Scientist: The target is a HEPN domain-containing protein from Chloroflexota: MFDLTIQNAINLELNRAETARSSANEGMARVCARRAAGIAIRALFTAAGEAILDPSAYVLLARLQALESTPAEIKTIAGNLLTRVNPDYTLPSQTDLIAQARILIEWAGKQIKGEHFD

The starting minibinder is: QQQLKQELLKLYKKGYKKIEGAKNKKQLEKALDEQKKEISKIKEKSGSKSIDKIEELFKEHIKELKNIKQSELMDLIDMVNYDFLKAILKVN

Predicted starting complex, target first:
Amino acid sequence: MFDLTIQNAINLELNRAETARSSANEGMARVCARRAAGIAIRALFTAAGEAILDPSAYVLLARLQALESTPAEIKTIAGNLLTRVNPDYTLPSQTDLIAQARILIEWAGKQIKGEHFD
Amino acid sequence: QQQLKQELLKLYKKGYKKIEGAKNKKQLEKALDEQKKEISKIKEKSGSKSIDKIEELFKEHIKELKNIKQSELMDLIDMVNYDFLKAILKVN
């Protein structure tokens, strides 16, 4: 479970993502979804005792994806969130990055809650 | 007009490398300004309202650039390229 300040920051980015999508601004929706996931991952690594100074969501997602202990489903979601548009004249797949971010965020919160045993 | 779309796609591909390669806000701003100038040249020839929207997107991204942290640079780069390509694909 994230503390209240962290949960509020995550919710703010998720709300921004939903608002951007409803305004047909999918580029911003993708950015905000990635940012929300980054906040959750930072909280996860901090709870595990790591000193994380880099605020970049890309770095956090890449690090999470590289960990052997990260579940395969979460590695796949991290890869989708890391996906960038490229010069091939094709927009990235229509994977719902907001929904995938929510799955990753929920998973991250459960890892923190599981560490909070007496 | 199909030729307009092809011209814009070529510009997208050319600008993608410059925008993607930007290491800081100053480099990104320069790449965005250069791209906006090229779009304006194409606009003068066509007069398409789709070109007007593309110019407005770049103005908005340059404004957003002033408000972001260095750590958010890659997010803005991805948004710029996504929005530009999406707008080009809607031309005609």
């Amino acid at each position: 479970m994230f503390d209240l300040t962290i949960q509020n920051a995550i919710n703010l980015e998720l709300n921004r993502a939903e608002t951007a999508r409803s305004s047909a601004n999918e580029g911003m929706a993708r950015v905000c979804a990635r940012r929300a996931a980054g906040i959750a991952i930072r909280a996860l690594f901090t709870a595990a005792g790591e000193a994380i100074l880099d605020p970049s969501a890309y770095v956090l997602l890449a690090r999470l994806q590289a960990l052997e202990s990260t579940p395969a489903e979460i590695k796949t979601i991290a890869g989708n969130l890391l996906t960038r548009v490229n010069p091939d004249y094709t927009l990235p797949s229509q994977t719902d990055l907001i929904a995938q971010a929510r799955i990753l965020i929920e998973w991250a919160g459960k890892q923190i809650k599981g560490e909070h045993f007496d | 007009q199909q030729q307009l779309k092809q011209e814009l796609l070529k510009l997208y591909k050319k600008g993608y490398k410059k925008i993607e390669g930007a290491k800081n806000k100053k480099q990104l701003e320069k790449a965005l300004d250069e791209q906006k100038k090229e779009i304006s040249k194409i606009k003068e020839k066509s007069g398409s309202k789709s070109i007007d929207k593309i110019e407005e997107l770049f103005k908005e991204h340059i404004k957003e650039l002033k408000n972001i942290k260095q750590s958010e640079l890659m997010d803005l780069i991805d948004m710029v390229n996504y929005d530009f390509l999406k707008a080009i694909l809607k031309v005609n």

Colleague: Every structure and binding outcome here comes from computation rather than measurement.

Scientist: The first trial is Tyr82Arg, in the binder's fourth helix. Tyr82 lies against the target's Glu26, Gly27, Arg30, Leu91 and Pro92. Would the substitution be worth keeping?

Colleague: No, predicted binding declines, and the binder has no reliable placement on the target. That leaves no new contacts to interpret, but arginine plausibly fills the ring's space poorly and brings positive charge near the target's Arg30.

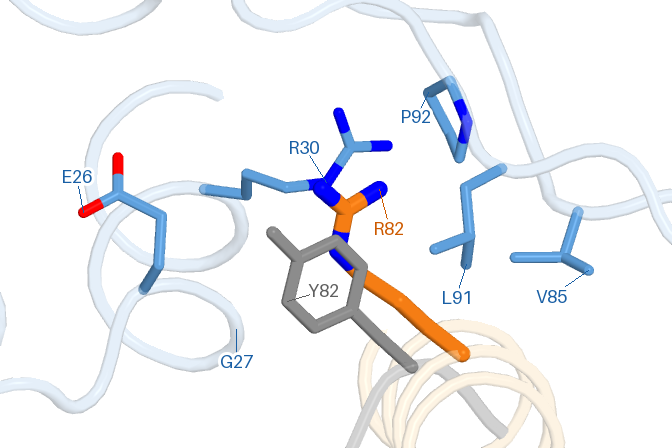
Tyr82Arg beside target Glu26, Gly27, Arg30, Leu91 and Pro92, with the old side chain gray, the new one orange and target residues blue. Dashes in these pictures mark polar contacts in a single prediction; the text counts only contacts that most of the models share.

Scientist: Next is Asp78Phe/Met79Thr, in the same helix. Asp78 forms salt bridges with the target's Arg30 and Arg34, touches Arg84 and hydrogen-bonds to the Val85 backbone. Met79 covers target Gly27 and Met28. Is binding impaired?

Colleague: Yes, it is predicted to be, and again the modelled placement is uncertain. Phenylalanine cannot pair with arginine charges, and threonine offers less nonpolar surface than methionine, so either could be responsible.

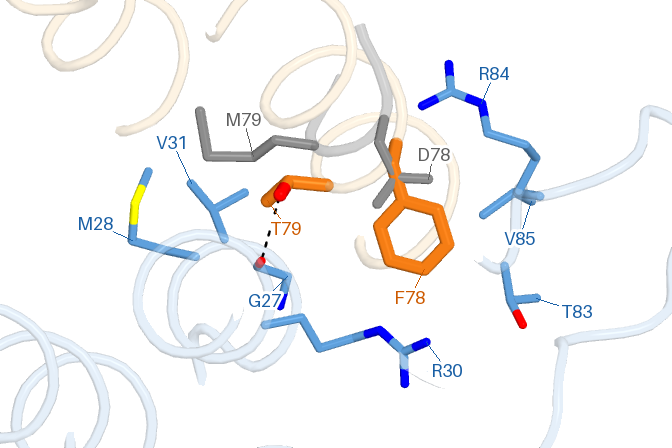
Asp78Phe/Met79Thr with target Gly27, Met28, Arg30, Val31, Arg84 and Val85.

Scientist: Suppose I order Met79Leu alone, at that spot over the target's Gly27 and Met28. Does it bind better or worse than the parent?

Colleague: Far better in the predictions, and it becomes the parent. Leucine touches the same two residues, so the contacts don't explain so large a gain. It may fit the space over the glycine more snugly, with less flexibility to lose than methionine.

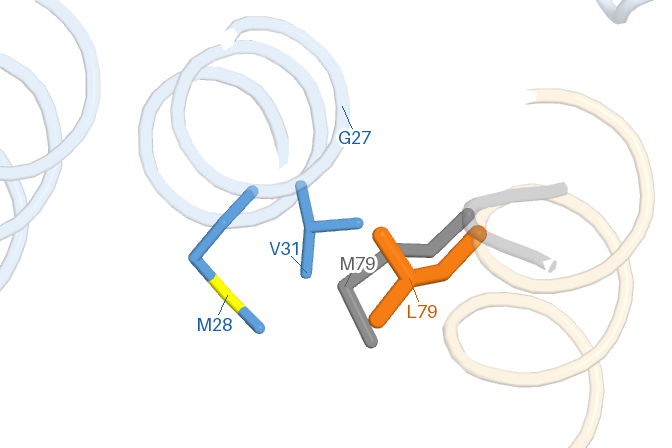
Met79Leu with target Gly27, Met28 and Val31.

Scientist: Then comes Glu64Met/Met74Asp. Glu64, in the binder's third helix, only grazes target Met28, while Met74, in the fourth, now rests against target Tyr58 and Arg84. Is the pair worth adopting?

Colleague: Yes, predicted binding improves, and both substitutions join the parent. Met64 settles against Met28, and Asp74 keeps the Tyr58 contact while forming a salt bridge with Arg84. Both are sensible chemical matches, but neither can be credited separately.

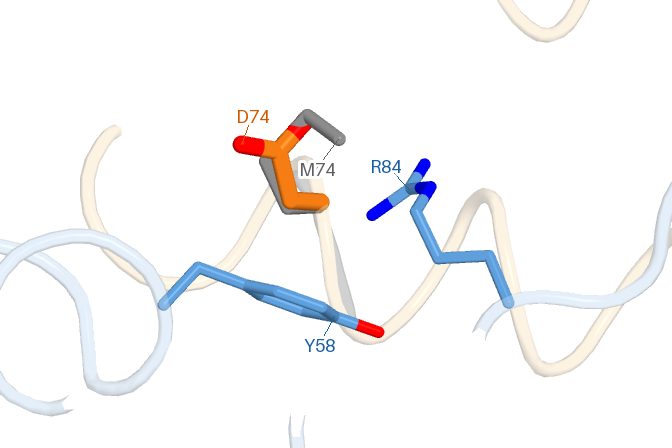
Met74Asp with target Tyr58 and Arg84.

Scientist: Leu89, near the end of the binder's fourth helix, touches the target's Leu91. Does Leu89His impair binding?

Colleague: No, computed binding is preserved, and the parent stays. Histidine makes only a glancing contact with Leu91, which suggests this peripheral position contributes little.

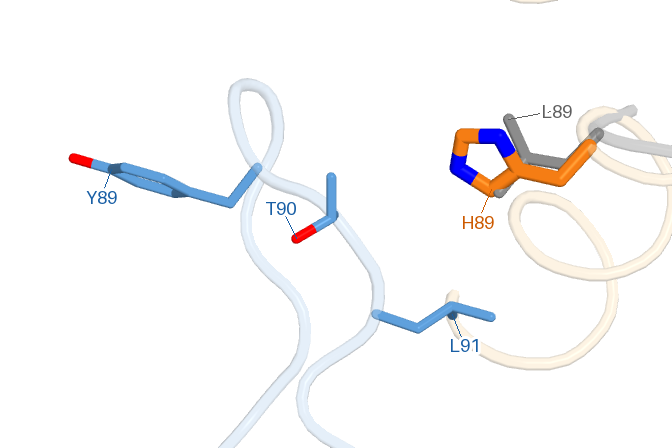
Leu89His with target Tyr89, Thr90 and Leu91.

Scientist: Take Leu9Tyr/Leu79Ile. Leu9, in the binder's first helix, meets target Tyr89, and Leu79 now covers target Gly27, Met28 and Val31. Better or worse than the parent?

Colleague: Much worse, by prediction. Tyr9 still meets Tyr89, but Ile79 loses Gly27. Binder Asp74 trades its salt bridge to target Arg84 for a backbone hydrogen bond, and binder Lys86 leaves target Leu91. Isoleucine branches close to the backbone and may fit poorly here, though the bulkier Tyr9 could also be to blame.

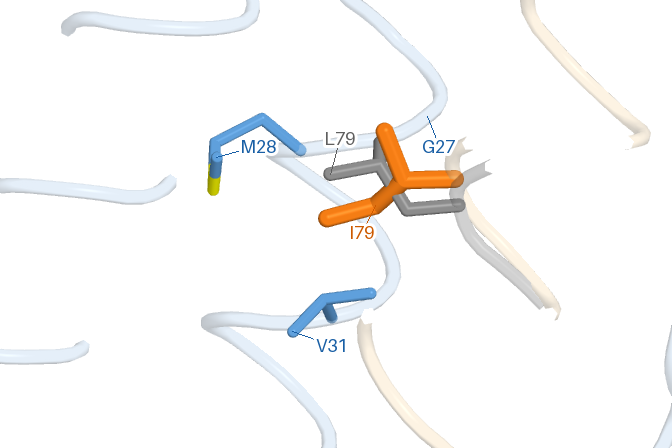
Leu79Ile with target Gly27, Met28 and Val31.

Scientist: Asp75, in the binder's fourth helix, touches the target's Val31 and forms salt bridges with Arg34 and Arg35. Would Asp75Leu be worth keeping?

Colleague: Yes, modelled binding improves, and this is the new parent. Leucine nestles against Val31, Arg34 and Tyr58, while binder Glu72 takes over the bridge to Arg35. Binder Asp78 gains contact with target Arg84, although Asp74 loses its bridge there and binder Asn81 leaves target Val85. The site probably rewards nonpolar packing more than charge, since valine, a tyrosine ring and an arginine's carbon chain all offer greasy surface.

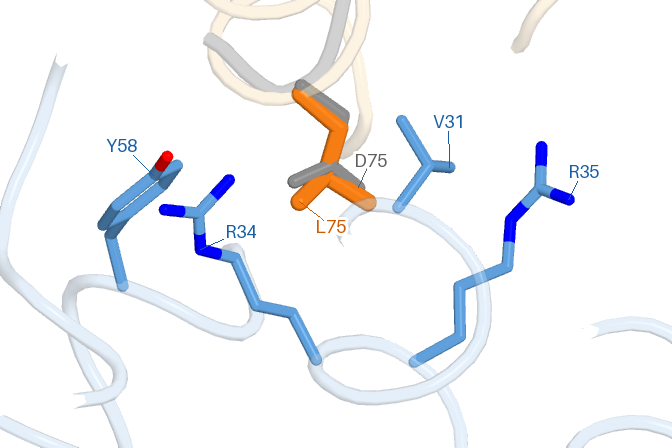
Asp75Leu with target Val31, Arg34, Arg35 and Tyr58.

Scientist: Now Tyr82Glu, replacing the ring that spans the target's Glu26, Gly27, Arg30, Leu91 and Pro92. Is binding impaired?

Colleague: Yes, severely in the predictions. Glu82 forms a salt bridge with Arg30 and touches target Val85 and Pro92, but gives up Glu26, Gly27 and Leu91. Binder Asp78 also loses its bonds to Arg30 and Val85, turning to target Tyr58 and Arg84. With both charges faring poorly at position 82, the ring's broad surface is likely what matters.

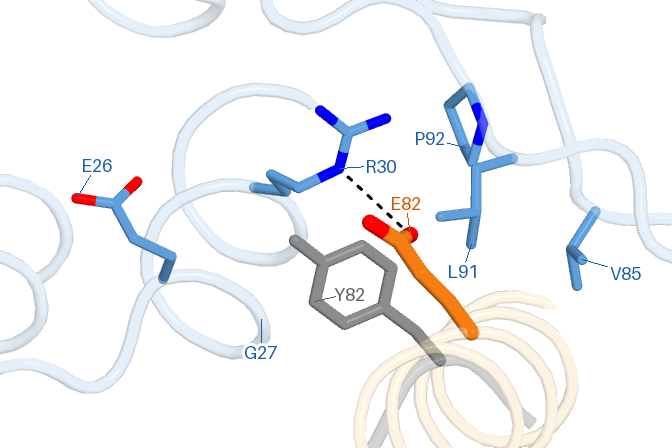
Tyr82Glu with target Glu26, Gly27, Arg30, Val85, Leu91 and Pro92.

Scientist: In the binder's first helix, Tyr12 hydrogen-bonds to the backbone of target Asn86 and touches Pro87 and Tyr89. Would a Tyr12Phe variant bind better or worse?

Colleague: Neither; it is expected to be about the same, so tyrosine stays. Of those three partners, phenylalanine keeps only Pro87. The hydroxyl's bond seems dispensable, though small gains elsewhere, at target Arg84 and Val85, may compensate.

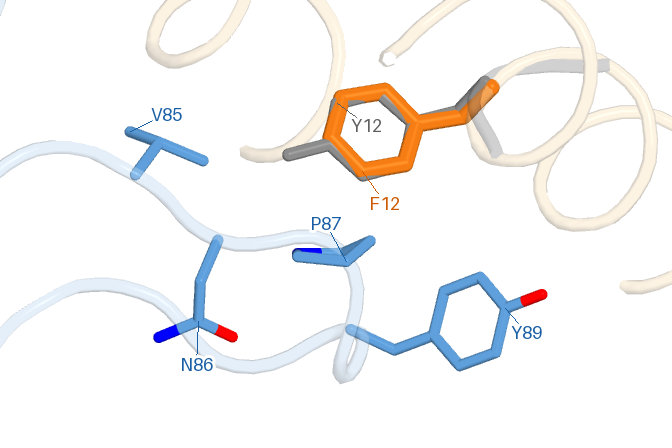
Tyr12Phe with target Val85, Asn86, Pro87 and Tyr89.

Scientist: Leu85, in the binder's fourth helix, lies along the target's Tyr89, Thr90 and Leu91. Is Leu85Ile worth adopting?

Colleague: Not especially; predicted binding hardly changes. Isoleucine retains only Tyr89, and binder Lys86 loses touch with Leu91. This loop apparently tolerates looser packing from a side chain that is still hydrophobic.

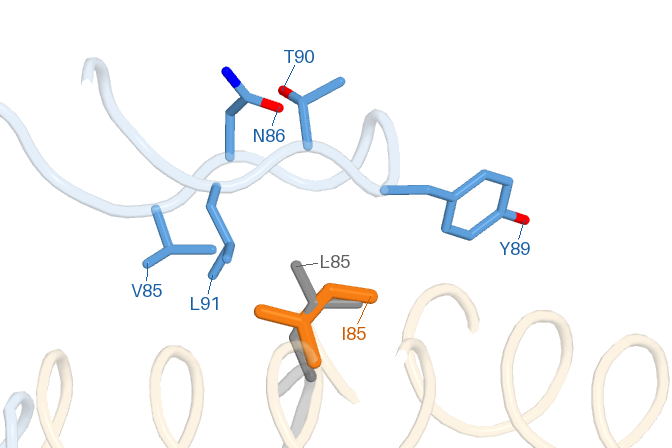
Leu85Ile with target Val85, Asn86, Tyr89, Thr90 and Leu91.

Scientist: The binder's Met64 sits against the target's Met28. Does Met64Phe harm binding?

Colleague: No, it holds steady in the model, and the parent keeps methionine. The ring touches Met28 too and finds no further partner, so either nonpolar side chain seems to serve.

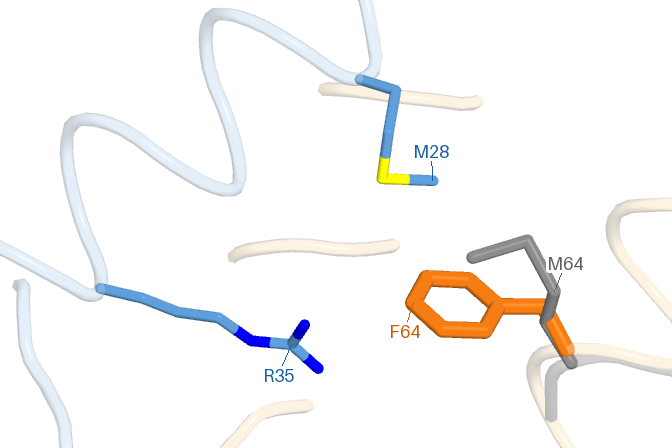
Met64Phe with target Met28 and Arg35.

Scientist: Ser71, in the loop before the binder's fourth helix, touches target Asp54. How does Ser71Asn compare with the parent?

Colleague: About level in predicted binding, so it isn't carried forward. Asparagine hydrogen-bonds to both the side chain and the backbone of Asp54. At the rim of an interface, such bonds may merely replace ones made with water.

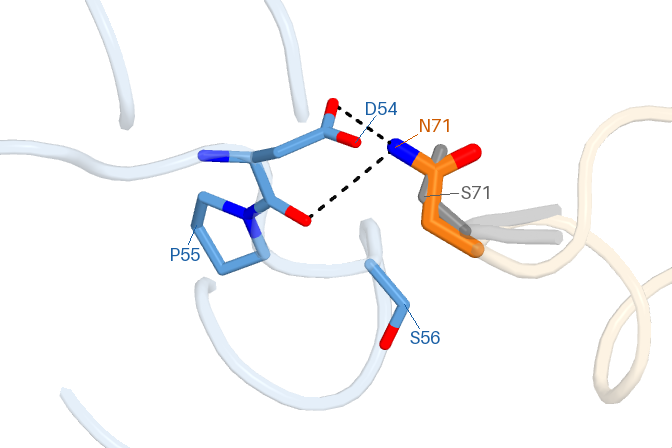
Ser71Asn with target Asp54, Pro55 and Ser56.

Scientist: Next is Asp74Glu/Leu79Glu. The binder's Asp74 touches target Tyr58, and Leu79 covers target Gly27, Met28 and Val31. Would these be worth keeping?

Colleague: No, computed binding falls sharply. Glu74 keeps Tyr58 and adds a hydrogen bond to target Ser56 and a salt bridge to Arg84. Glu79 retains leucine's neighbors, while binder Lys86 loses its hydrogen bond to target Ala24. I suspect the cost of holding a charge against the nonpolar patch at position 79, but the pair doesn't isolate it.

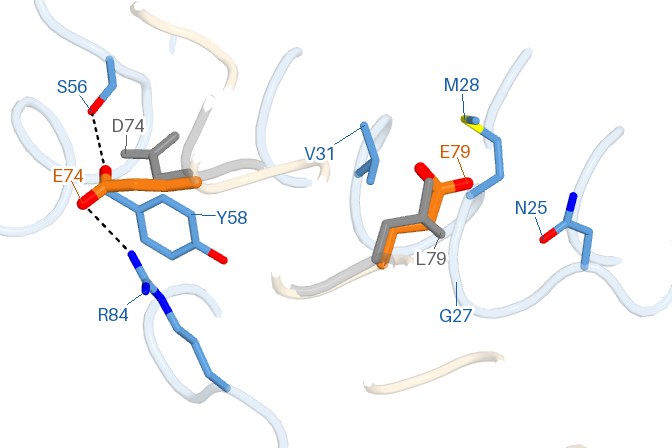
Asp74Glu/Leu79Glu with target Gly27, Met28, Val31, Ser56, Tyr58 and Arg84.

Scientist: Consider Leu75Lys/Lys86Arg, both in the binder's fourth helix. Leu75 contacts the target's Val31, Arg34 and Tyr58. Lys86 hydrogen-bonds to the target's Ala24 backbone and touches Leu91. Is binding impaired?

Colleague: Yes, the predicted loss is large. Lys75 gives up leucine's packing and puts its positive charge near target Arg35. Arg86 keeps lysine's contacts and adds target Glu26, while binder Leu85 loses target Thr90. Lost packing and repulsion at position 75 look the likelier cause, though the substitutions aren't tested apart.

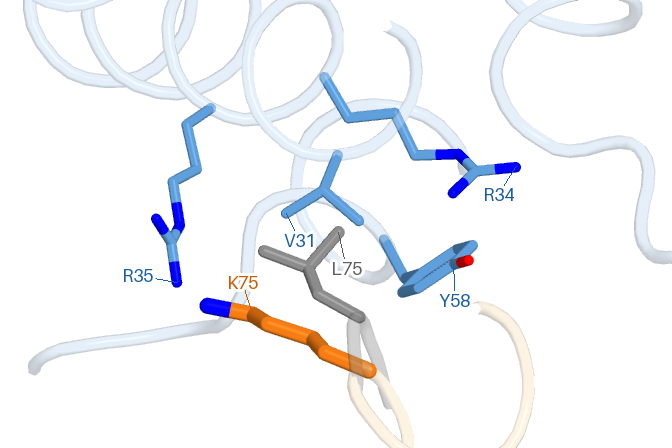
Leu75Lys with target Val31, Arg34, Arg35 and Tyr58.

Scientist: Tyr82Gln puts a neutral side chain where the ring meets the target's Glu26, Gly27, Arg30, Leu91 and Pro92. Better or worse?

Colleague: Far worse, according to the predictions. Glutamine hydrogen-bonds to Arg30 and touches target Val85, but abandons the other four residues, and binder Lys86 loses its bond to target Ala24. So charge alone is unlikely to explain this position: arginine, glutamate and glutamine all lack the flat ring that bridges the target's helix and loop.

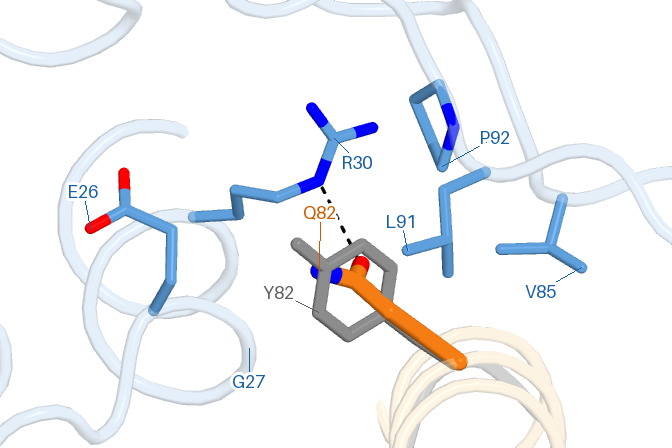
Tyr82Gln with target Glu26, Gly27, Arg30, Val85, Leu91 and Pro92.

Scientist: Would Leu89Val be worth adopting, where the binder's leucine reaches target Leu91?

Colleague: Not particularly; expected binding is much the same. The shorter valine makes no lasting contact with the target. As with histidine, that suggests little depends on this position.

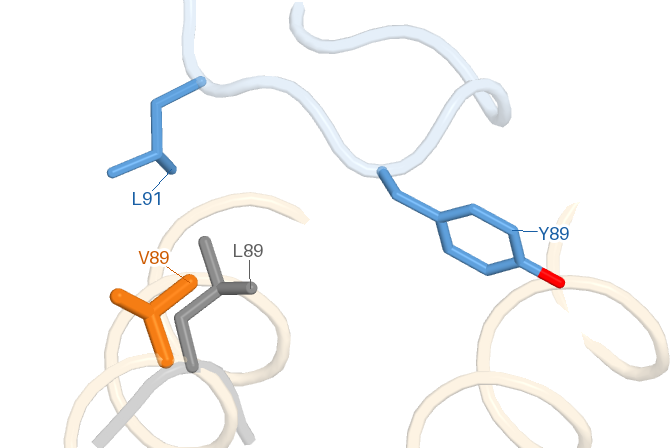
Leu89Val with target Tyr89 and Leu91.

Scientist: Glu20, in the binder's first helix, forms a salt bridge with the target's Arg84. Does Glu20Asp weaken binding?

Colleague: No, predicted binding is maintained, and the parent is unchanged. Aspartate makes the same bridge, probably because the long, flexible arginine can accommodate a shorter partner.

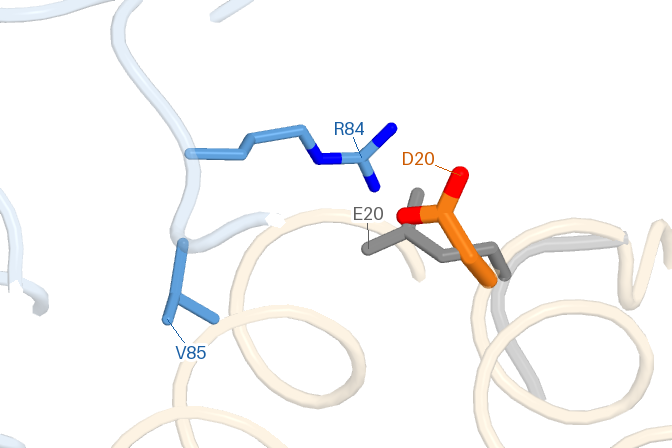
Glu20Asp with target Arg84 and Val85.

Scientist: What if I order Asp74Tyr, where the binder's aspartate touches target Tyr58? Better or worse than the parent?

Colleague: Neither, in the model, so aspartate stays. Tyrosine also leans on Tyr58, and binder Ser71 gains a contact with target Ser56. Asp74 has no salt bridge in this parent, which may be why its charge isn't missed.

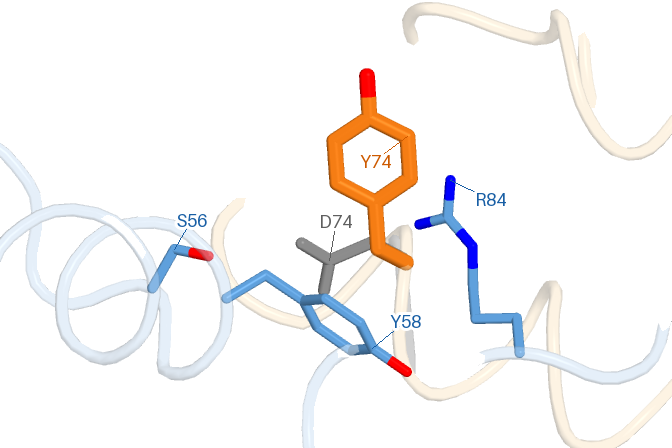
Asp74Tyr with target Ser56, Tyr58 and Arg84.

Scientist: Tyr16, in the binder's first helix, lies along the target's Val85, Asn86 and Pro87 and hydrogen-bonds to the Val85 backbone. Is Tyr16Phe worth keeping?

Colleague: Not especially; predicted binding barely moves. Phenylalanine loses the hydrogen bond but keeps all three packing contacts, and binder Lys69 and Ser71 gain polar contacts with target Asp54. As at position 12, the hydroxyl appears optional.

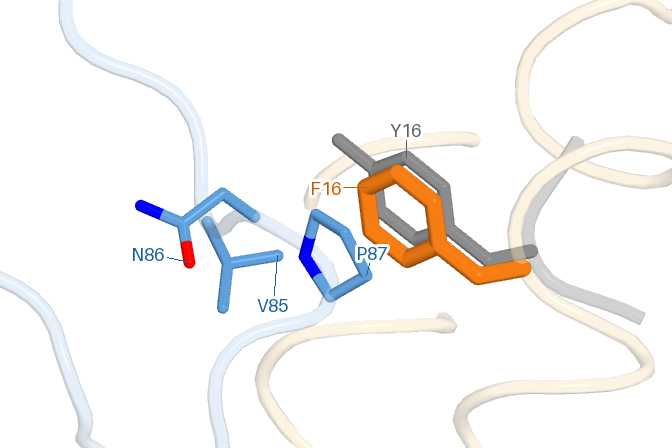
Tyr16Phe with target Val85, Asn86 and Pro87.

Scientist: Which design comes out best overall?

Colleague: The one carrying Glu64Met/Met74Asp/Asp75Leu/Met79Leu. It is predicted to bind far better than the start, with a confidently modelled interface. Its sequence is: QQQLKQELLKLYKKGYKKIEGAKNKKQLEKALDEQKKEISKIKEKSGSKSIDKIEELFKEHIKMLKNIKQSELDLLIDLVNYDFLKAILKVN

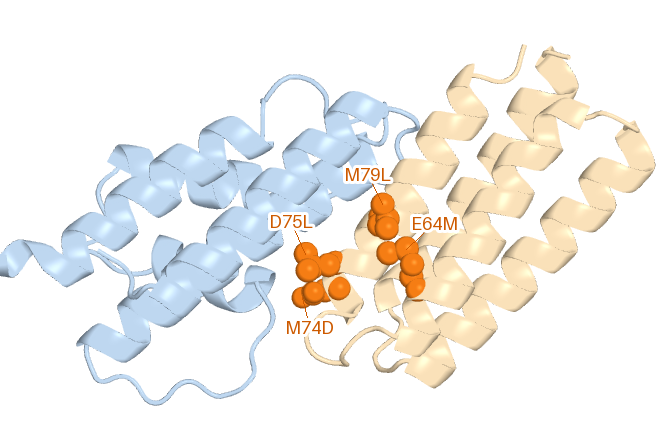
The final complex, with the target pale blue, the binder pale orange and the side chains that differ from the start as orange spheres.

Scientist: So what does this target want from a binder?

Colleague: The predictions favor close nonpolar packing from the binder's fourth helix. That means leucine at 75 against the target's Val31, Arg34 and Tyr58, leucine at 79 over Gly27, Met28 and Val31, and tyrosine at 82 reaching from Glu26, Gly27 and Arg30 to Leu91 and Pro92. Among them, binder Asp78 pairs with target Arg30 and Arg34 and looks worth preserving, though it is never changed alone.

The surroundings are more forgiving in the models. Either tyrosine or phenylalanine serves at binder position 12 or 16 along the target's loop, either acid at 20, methionine or phenylalanine at 64, and leucine or isoleucine at 85. Positions 71, 74 and 89 also tolerate change.

The predictions argue against trading the ring at 82 for a flexible polar or charged side chain. On the less direct evidence of paired substitutions, they also disfavor lysine at 75 and threonine, isoleucine or glutamate at 79. Although this surface is rich in arginine, an extra salt bridge or hydrogen bond is not expected to make up for lost packing at its center.